# Side-chain substitutions in a minibinder for a putative nickel-responsive regulator

A histidine on a β-strand, flanked by more histidines and a neighboring helix, marks the site considered here on a putative nickel-responsive regulator from Paenibacillus. The binder is a helical miniprotein of 83 residues. All structures and binding outcomes described here come from computation, and none is measured.

Target sequence: MNEKETLVRFGISMPQSLIEQFDALIVDQGYDNRSEAVRDLVRRALLAPAHIVSEQLAAGTIVMVYDHHVSDLPIVLTDLQHDYHQEINSTLHIHLNHHQCLEVIVVRGVVRRLRELQQRIQVLKGVAYAELSVTHVDGQDQTASKHTGGHEHAHAGSPHTHDHRHEHDGSGSPKHDHRHDDGASDDSRQ

Starting binder: MKTVKEVAREVLRELFPGVDEFDIEFFADIARMLAEEKGPNVTPQDIAEALEIIKPIYGKAMGAKDMTLEELRRLAEEKMRRQ

In silico complex, binder last:
Amino acid sequence: MNEKETLVRFGISMPQSLIEQFDALIVDQGYDNRSEAVRDLVRRALLAPAHIVSEQLAAGTIVMVYDHHVSDLPIVLTDLQHDYHQEINSTLHIHLNHHQCLEVIVVRGVVRRLRELQQRIQVLKGVAYAELSVTHVDGQDQTASKHTGGHEHAHAGSPHTHDHRHEHDGSGSPKHDHRHDDGASDDSRQ
Amino acid sequence: MKTVKEVAREVLRELFPGVDEFDIEFFADIARMLAEEKGPNVTPQDIAEALEIIKPIYGKAMGAKDMTLEELRRLAEEKMRRQ
Repeated sequence: MNEKETLVRFGISMPQSLIEQFDALIVDQGYDNRSEAVRDLVRRALLAPAHIVSEQLAAGTIVMVYDHHVSDLPIVLTDLQHDYHQEINSTLHIHLNHHQCLEVIVVRGVVRRLRELQQRIQVLKGVAYAELSVTHVDGQDQTASKHTGGHEHAHAGSPHTHDHRHEHDGSGSPKHDHRHDDGASDDSRQ
Repeated sequence: MKTVKEVAREVLRELFPGVDEFDIEFFADIARMLAEEKGPNVTPQDIAEALEIIKPIYGKAMGAKDMTLEELRRLAEEKMRRQ
């Protein structure tokens, strides 16, 4: 069901230097005008975890950068991730240099729980930042990235077609438990 | 002879056969700290239990082999005995 939405006009004041940076971003990102860019920013902000109903099922990532030499931070992070094992699908760890790690935690679960995990990581000493990005919410019409705002594939002239079809919608199988698995090699006979 | 961390590294290399040595070192520090939580006399079971905490967190993204707790314990025991 597609219906034409009524457009509402309003004005915004900004510091001169900020609007100049925004205009440069508009050109760099390939937007046609300020209105298109603002609409995209608003849509992304509305996906922010603070605006999603806390008991909805969601999927996304927590990306964090931290100094693994701070006190017991690696073990504290490991214990914390273990406490959320049902929500954590996988964690990619990259050792960036002698002091910094990047971790990408793929998460799926109730938004309240995902937000709790991110907030508990964010406050740990040695964590430079931790950002939760919700990229899918089960049962919401916001998967309409192809039909909301009418801008889908607005930059179809780019080298890559913008495709919002998510191949992994079945990956959110409800009973997937990422705790250890007893599917052993044959050493178990001893 | 071998330290807890050295044993953990050897077991981790088998658990994560494609992971580079910088990340193996990171996991070995975590495994050592977890295994030593009960005290300084670390057993193969303690190392295996530490790896059972690490494996579900990192295993999928970083390519862990599918090993049971008992297999990890036996591997840790083997690595502790080899001098």

Each mutant makes one substitution in the template, meaning the best design so far, and is compared with it.

## Y58W

What happens when Tyr58, in binder helix 3, becomes a larger tryptophan? Predicted binding is reduced. Neither the starting design nor the mutant can be placed reliably on the target, so contacts offer no explanation.

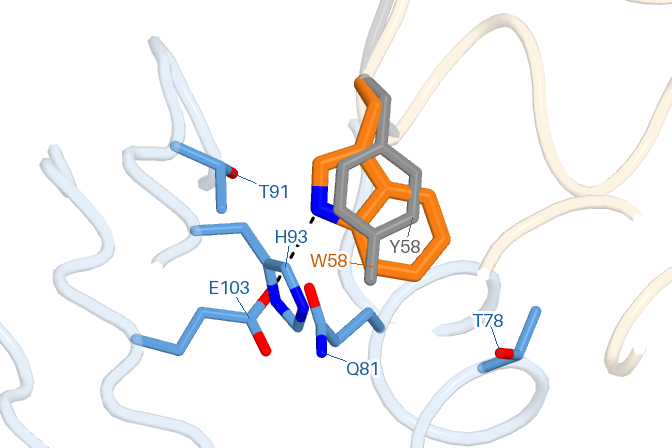
Y58W near target Thr91, His93 and Glu103, with the old side chain in gray, the new one in orange and target residues in blue. Dashes in these pictures mark polar contacts in a single prediction; the text goes by what most predictions agree on, which may be fewer bonds.

## Y58Q

How does a flexible, polar glutamine fare in place of the same Tyr58? The predicted effect is negative. The binding mode is still uncertain, which leaves the cause open.

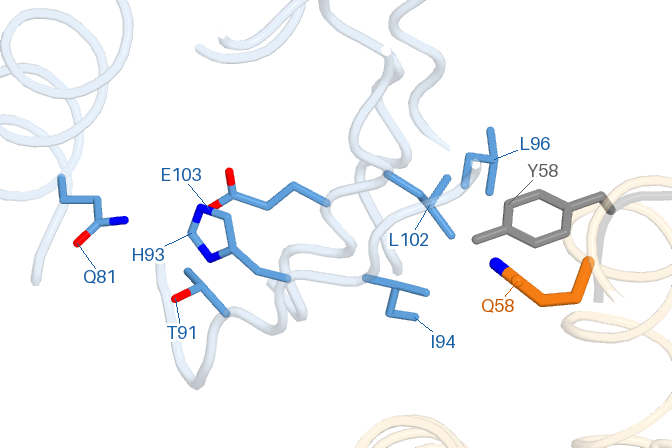
Y58Q with target Gln81, Thr91, His93 and Glu103.

## I57H

What if Ile57, next door in binder helix 3 and also without reliable contacts, becomes histidine? This is a predicted loss. A polar ring replaces a branched hydrocarbon, but there is no dependable complex in which to interpret the change.

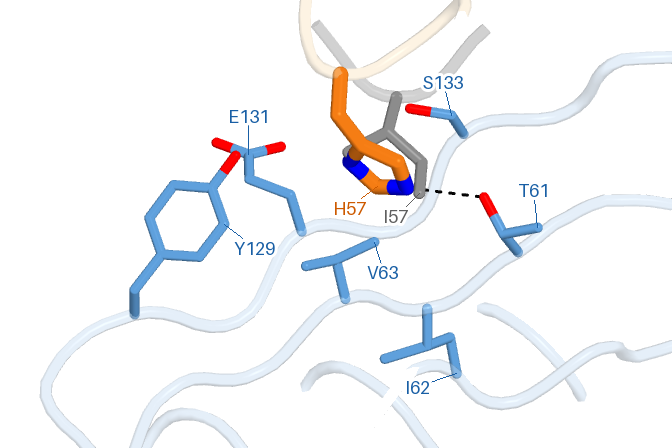
I57H with target Thr61, Val63, Tyr129 and Glu131.

## E71N

Does it matter if Glu71, in binder helix 4, gives up its charge to become asparagine? Predicted binding is reduced. With the binder's placement unresolved before and after, the reason is unknown, and the starting design remains the template.

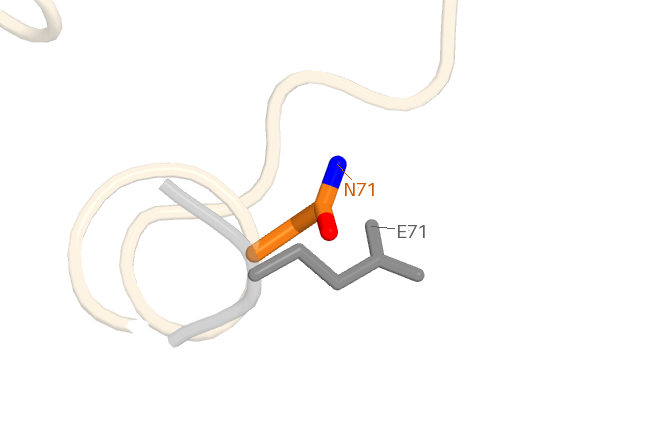
E71N, with no target residue near enough to be drawn.

## F26Y

What comes of turning Phe26, a residue of binder helix 2 with no established contacts, into tyrosine? The result is a large predicted gain, and this mutant becomes the template.

The binder now takes a well-defined position. Its Tyr26 forms a hydrogen bond with target Tyr66 and nestles against target His68, Pro74 and His93. Since only a hydroxyl is added, the likely explanation is that a directional hydrogen bond anchors a ring already suited to these surroundings.

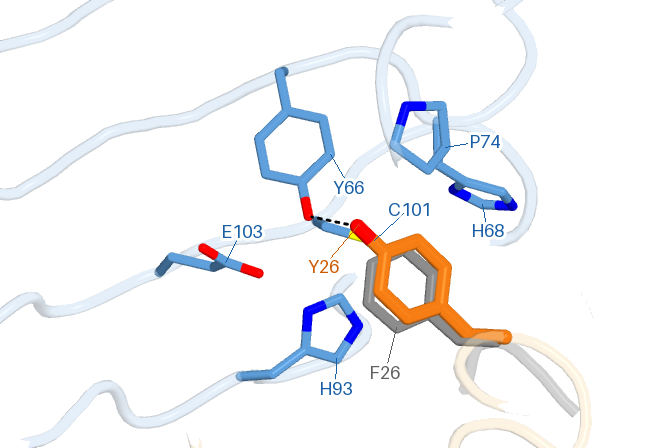
F26Y among target Tyr66, His68, Pro74 and His93.

## I57V

In the template, binder Ile57 rests against target Thr78 and Gln81, while its backbone hydrogen-bonds to target Ser90 and Thr91. What does shortening it to valine do? Predicted binding is sharply reduced.

Val57 touches target Gln81 and His82 and keeps the backbone bond with Thr91, but no longer reaches Thr78. The bonds from binder residues 57 and 60 to target Ser90 also disappear. Isoleucine's extra carbon probably helps seat helix 3 against both the target's helix and its strand.

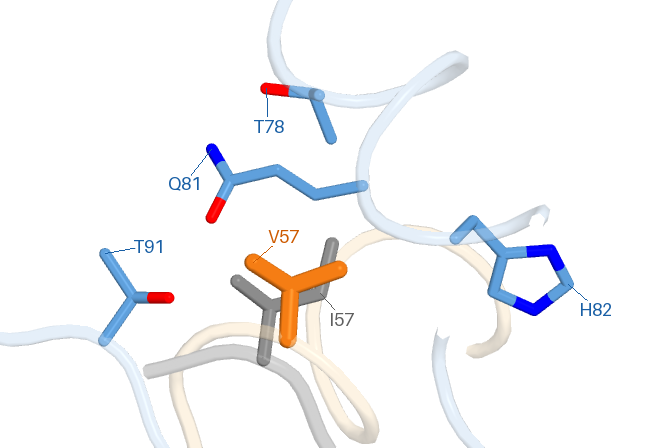
I57V with target Thr78, Gln81, His82 and Thr91.

## K60H

Lys60, in binder helix 3, lies against target Ser90 and hydrogen-bonds to it through the backbone. How does histidine compare? The predicted effect is strongly negative, and the mutant has no reliable placement. Histidine offers the same backbone atoms, so the cause may be its stiffer ring or the loss of lysine's positive charge.

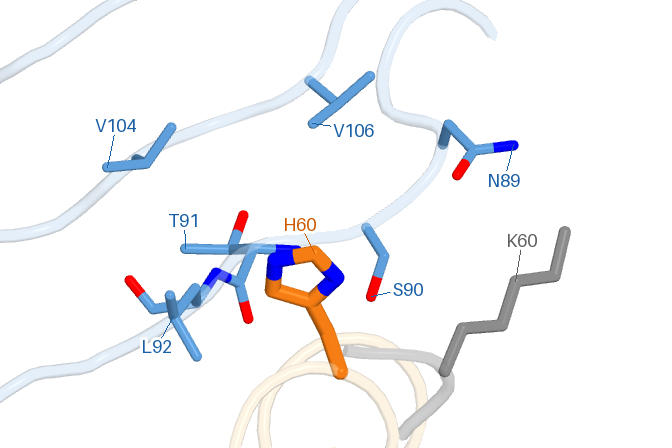
K60H beside target Asn89, Ser90, Thr91 and Leu92.

## F22Y

What does tyrosine do in place of Phe22, which leans on target His95 from binder helix 2? Predicted binding is essentially unchanged, and the template keeps phenylalanine.

Tyr22 meets the same histidine. Elsewhere, binder Asp23 gains contact with target His93, while binder Ile53 parts from target His82. The ring appears to do the work, with no hydrogen-bond partner evident for the hydroxyl.

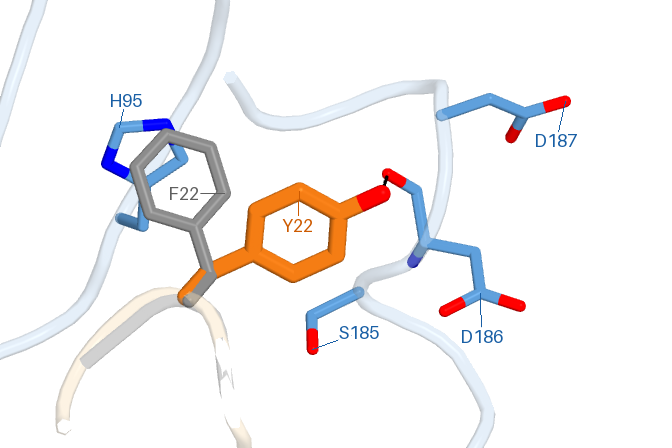
F22Y with target His95, Ser185, Asp186 and Asp187.

## M62Y

Met62, in binder helix 3, fits against target Leu92 and His93. What follows if it becomes tyrosine? There is a predicted loss.

Tyr62 still touches Leu92 and adds a hydrogen bond to the His93 backbone, and some new packing appears elsewhere. However, binder Phe27 and Tyr58 lose contact with target His93, and binder Lys60 loses its bond to target Ser90. The rigid ring seems to disturb neighbors that flexible methionine accommodates.

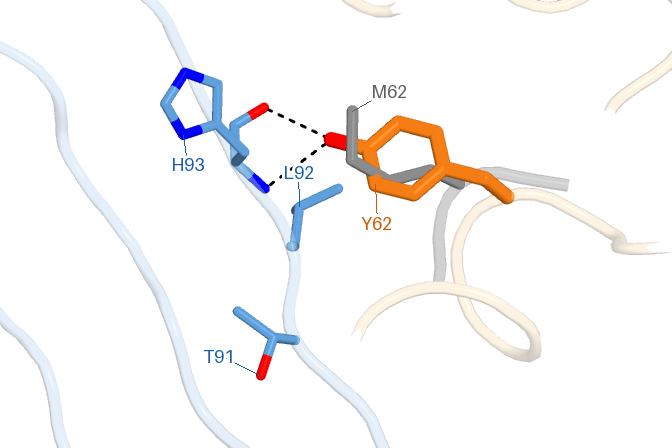
M62Y alongside target Thr91, Leu92 and His93.

## L34S

How does a small, polar serine serve in place of Leu34, which touches target Ile75 from binder helix 2? Predicted binding is reduced.

Ser34 makes no lasting contact with the target. Binder helix 3 also changes its hold, gaining contacts with target His82 and Thr91 but losing its backbone bonds to Ser90. Serine is probably too short and polar to cover the hydrophobic Ile75.

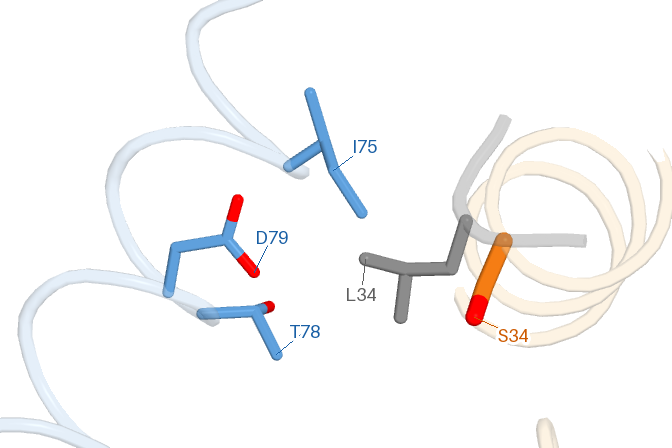
L34S with target Ile75, Thr78 and Asp79.

## G59P

Gly59, in binder helix 3, only grazes target Ser90. What is the effect of proline here? The predicted loss is large, and the complex is no longer well defined. Proline restricts the backbone and lacks an amide hydrogen, so it plausibly distorts the stretch of binder that meets the target's strand.

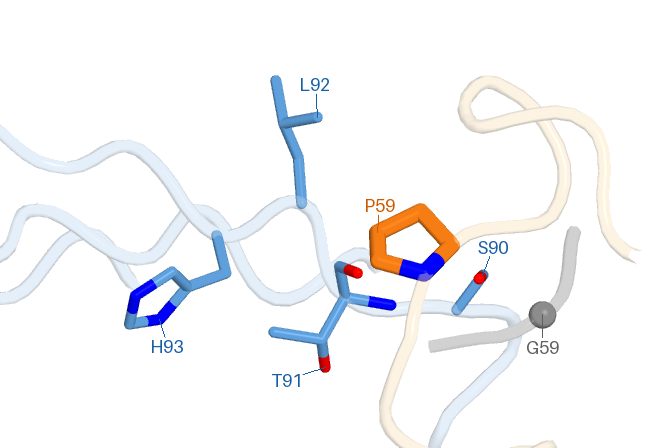
G59P near target Ser90, Thr91, Leu92 and His93.

## F22E

What if binder Phe22, the partner of target His95, becomes a negatively charged glutamate? Predicted binding is greatly reduced, with no trustworthy binding mode remaining. Given that tyrosine is tolerated here, the histidine seems to favor an aromatic surface, which a carboxylate cannot supply.

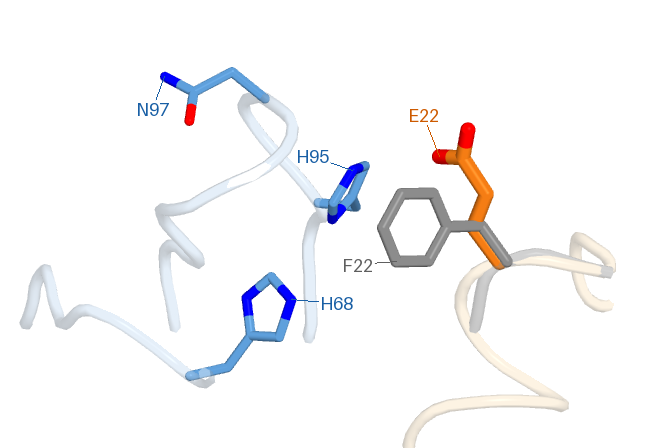
F22E with target His68, His95 and Asn97.

## L34H

How does histidine do in place of binder Leu34, against target Ile75? Its predicted effect is negative.

His34 does reach Ile75, but binder helix 3 loses its Ile53 contact with target His82 and its backbone bonds to target Ser90. Together with the serine mutant, this suggests that touching Ile75 is not enough, and that leucine's shape and hydrophobicity matter.

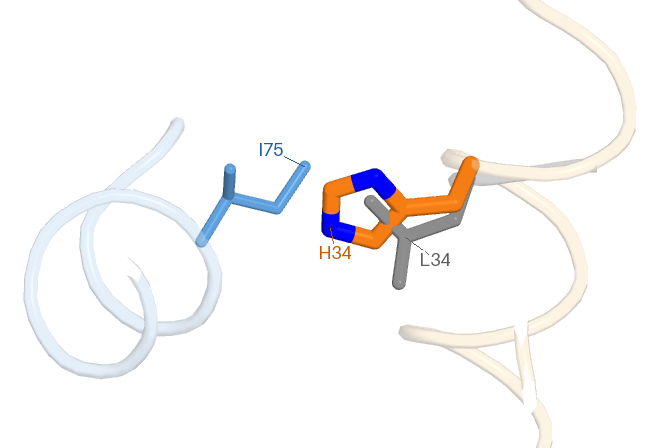
L34H next to target Ile75.

## F27Y

Phe27, in binder helix 2, sits against target His93. What happens when it becomes tyrosine? A large predicted loss follows, and the binder's position becomes uncertain. No contacts are available to explain this, though the hydroxyl may be crowded or buried without a partner.

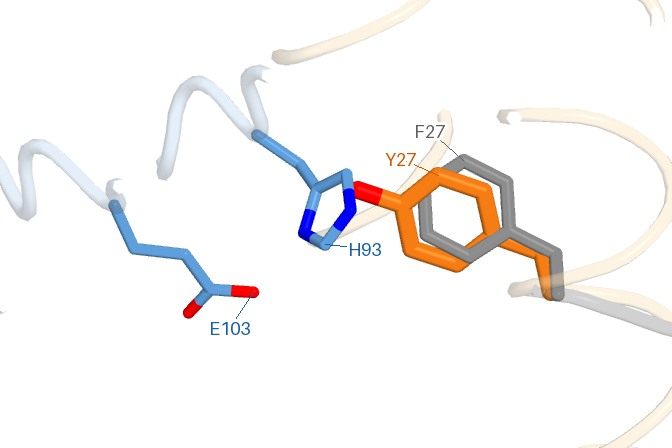
F27Y with target His93 and Glu103.

## P56Q

What does glutamine bring in place of Pro56, which just brushes target Asn89 from binder helix 3? Predicted binding is improved, and P56Q joins F26Y in the template.

Gln56 makes only a glancing contact with target His82, so direct contacts hardly account for the gain. Removing proline may let the helix adopt a more favorable shape next to binder Ile57.

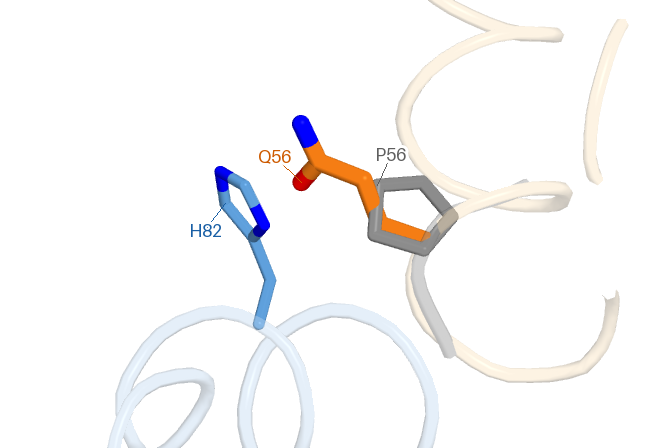
P56Q near target His82.

## E37R

Glu37, in binder helix 2, lies close to target Asp79, which is also negatively charged. How does arginine fare here? It gives a predicted gain and is carried forward.

Arg37 forms a salt bridge with Asp79 and lies against target Ile75, while binder Gln56 now hydrogen-bonds to target His82. The likely benefit is that attraction replaces repulsion, with arginine's long stem adding some hydrophobic cover.

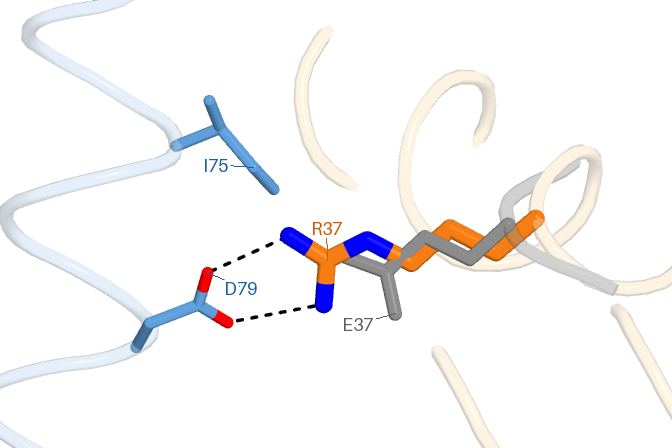
E37R with target Ile75 and Asp79.

## The design with F26Y, P56Q and E37R

The best design overall combines these three substitutions. Its predicted binding is greatly improved over the start, and its modelled interface is well defined.

Final binder: MKTVKEVAREVLRELFPGVDEFDIEYFADIARMLAERKGPNVTPQDIAEALEIIKQIYGKAMGAKDMTLEELRRLAEEKMRRQ

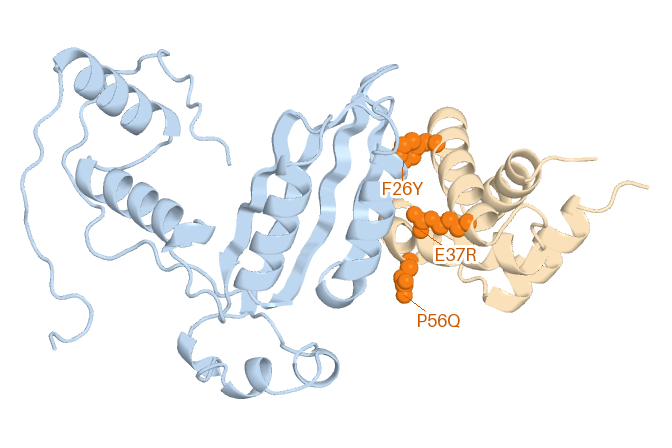
The whole final complex, with the target in pale blue, the binder in pale orange and the side chains from F26Y, P56Q and E37R as orange spheres.

## What does this target want from a binder?

On binder helix 2, the predictions favor tyrosine at 26 to hydrogen-bond with target Tyr66, phenylalanine at 27 against target His93, and phenylalanine or tyrosine at 22 against target His95. Binder Ile30, Met33 and Leu34 give hydrophobic cover to the target's helix around Pro74, Ile75 and Thr78, and arginine at 37 complements target Asp79.

On binder helix 3, they favor glutamine over proline at 56, the full reach of isoleucine at 57, lysine over histidine at 60 and a flexible methionine at 62. In the final model, binder Tyr58 hydrogen-bonds to target Glu103, and the nearby backbone bonds to target Ser90 and Thr91.

The predictions argue against glutamate at binder positions 22 and 37, polar side chains at 34, proline at 59, and changes that break the backbone bonds to target Ser90. They favor an added hydroxyl where it finds a partner without unsettling its neighbors: the same change from phenylalanine to tyrosine is a large predicted gain at 26, neutral at 22 and a large predicted loss at 27.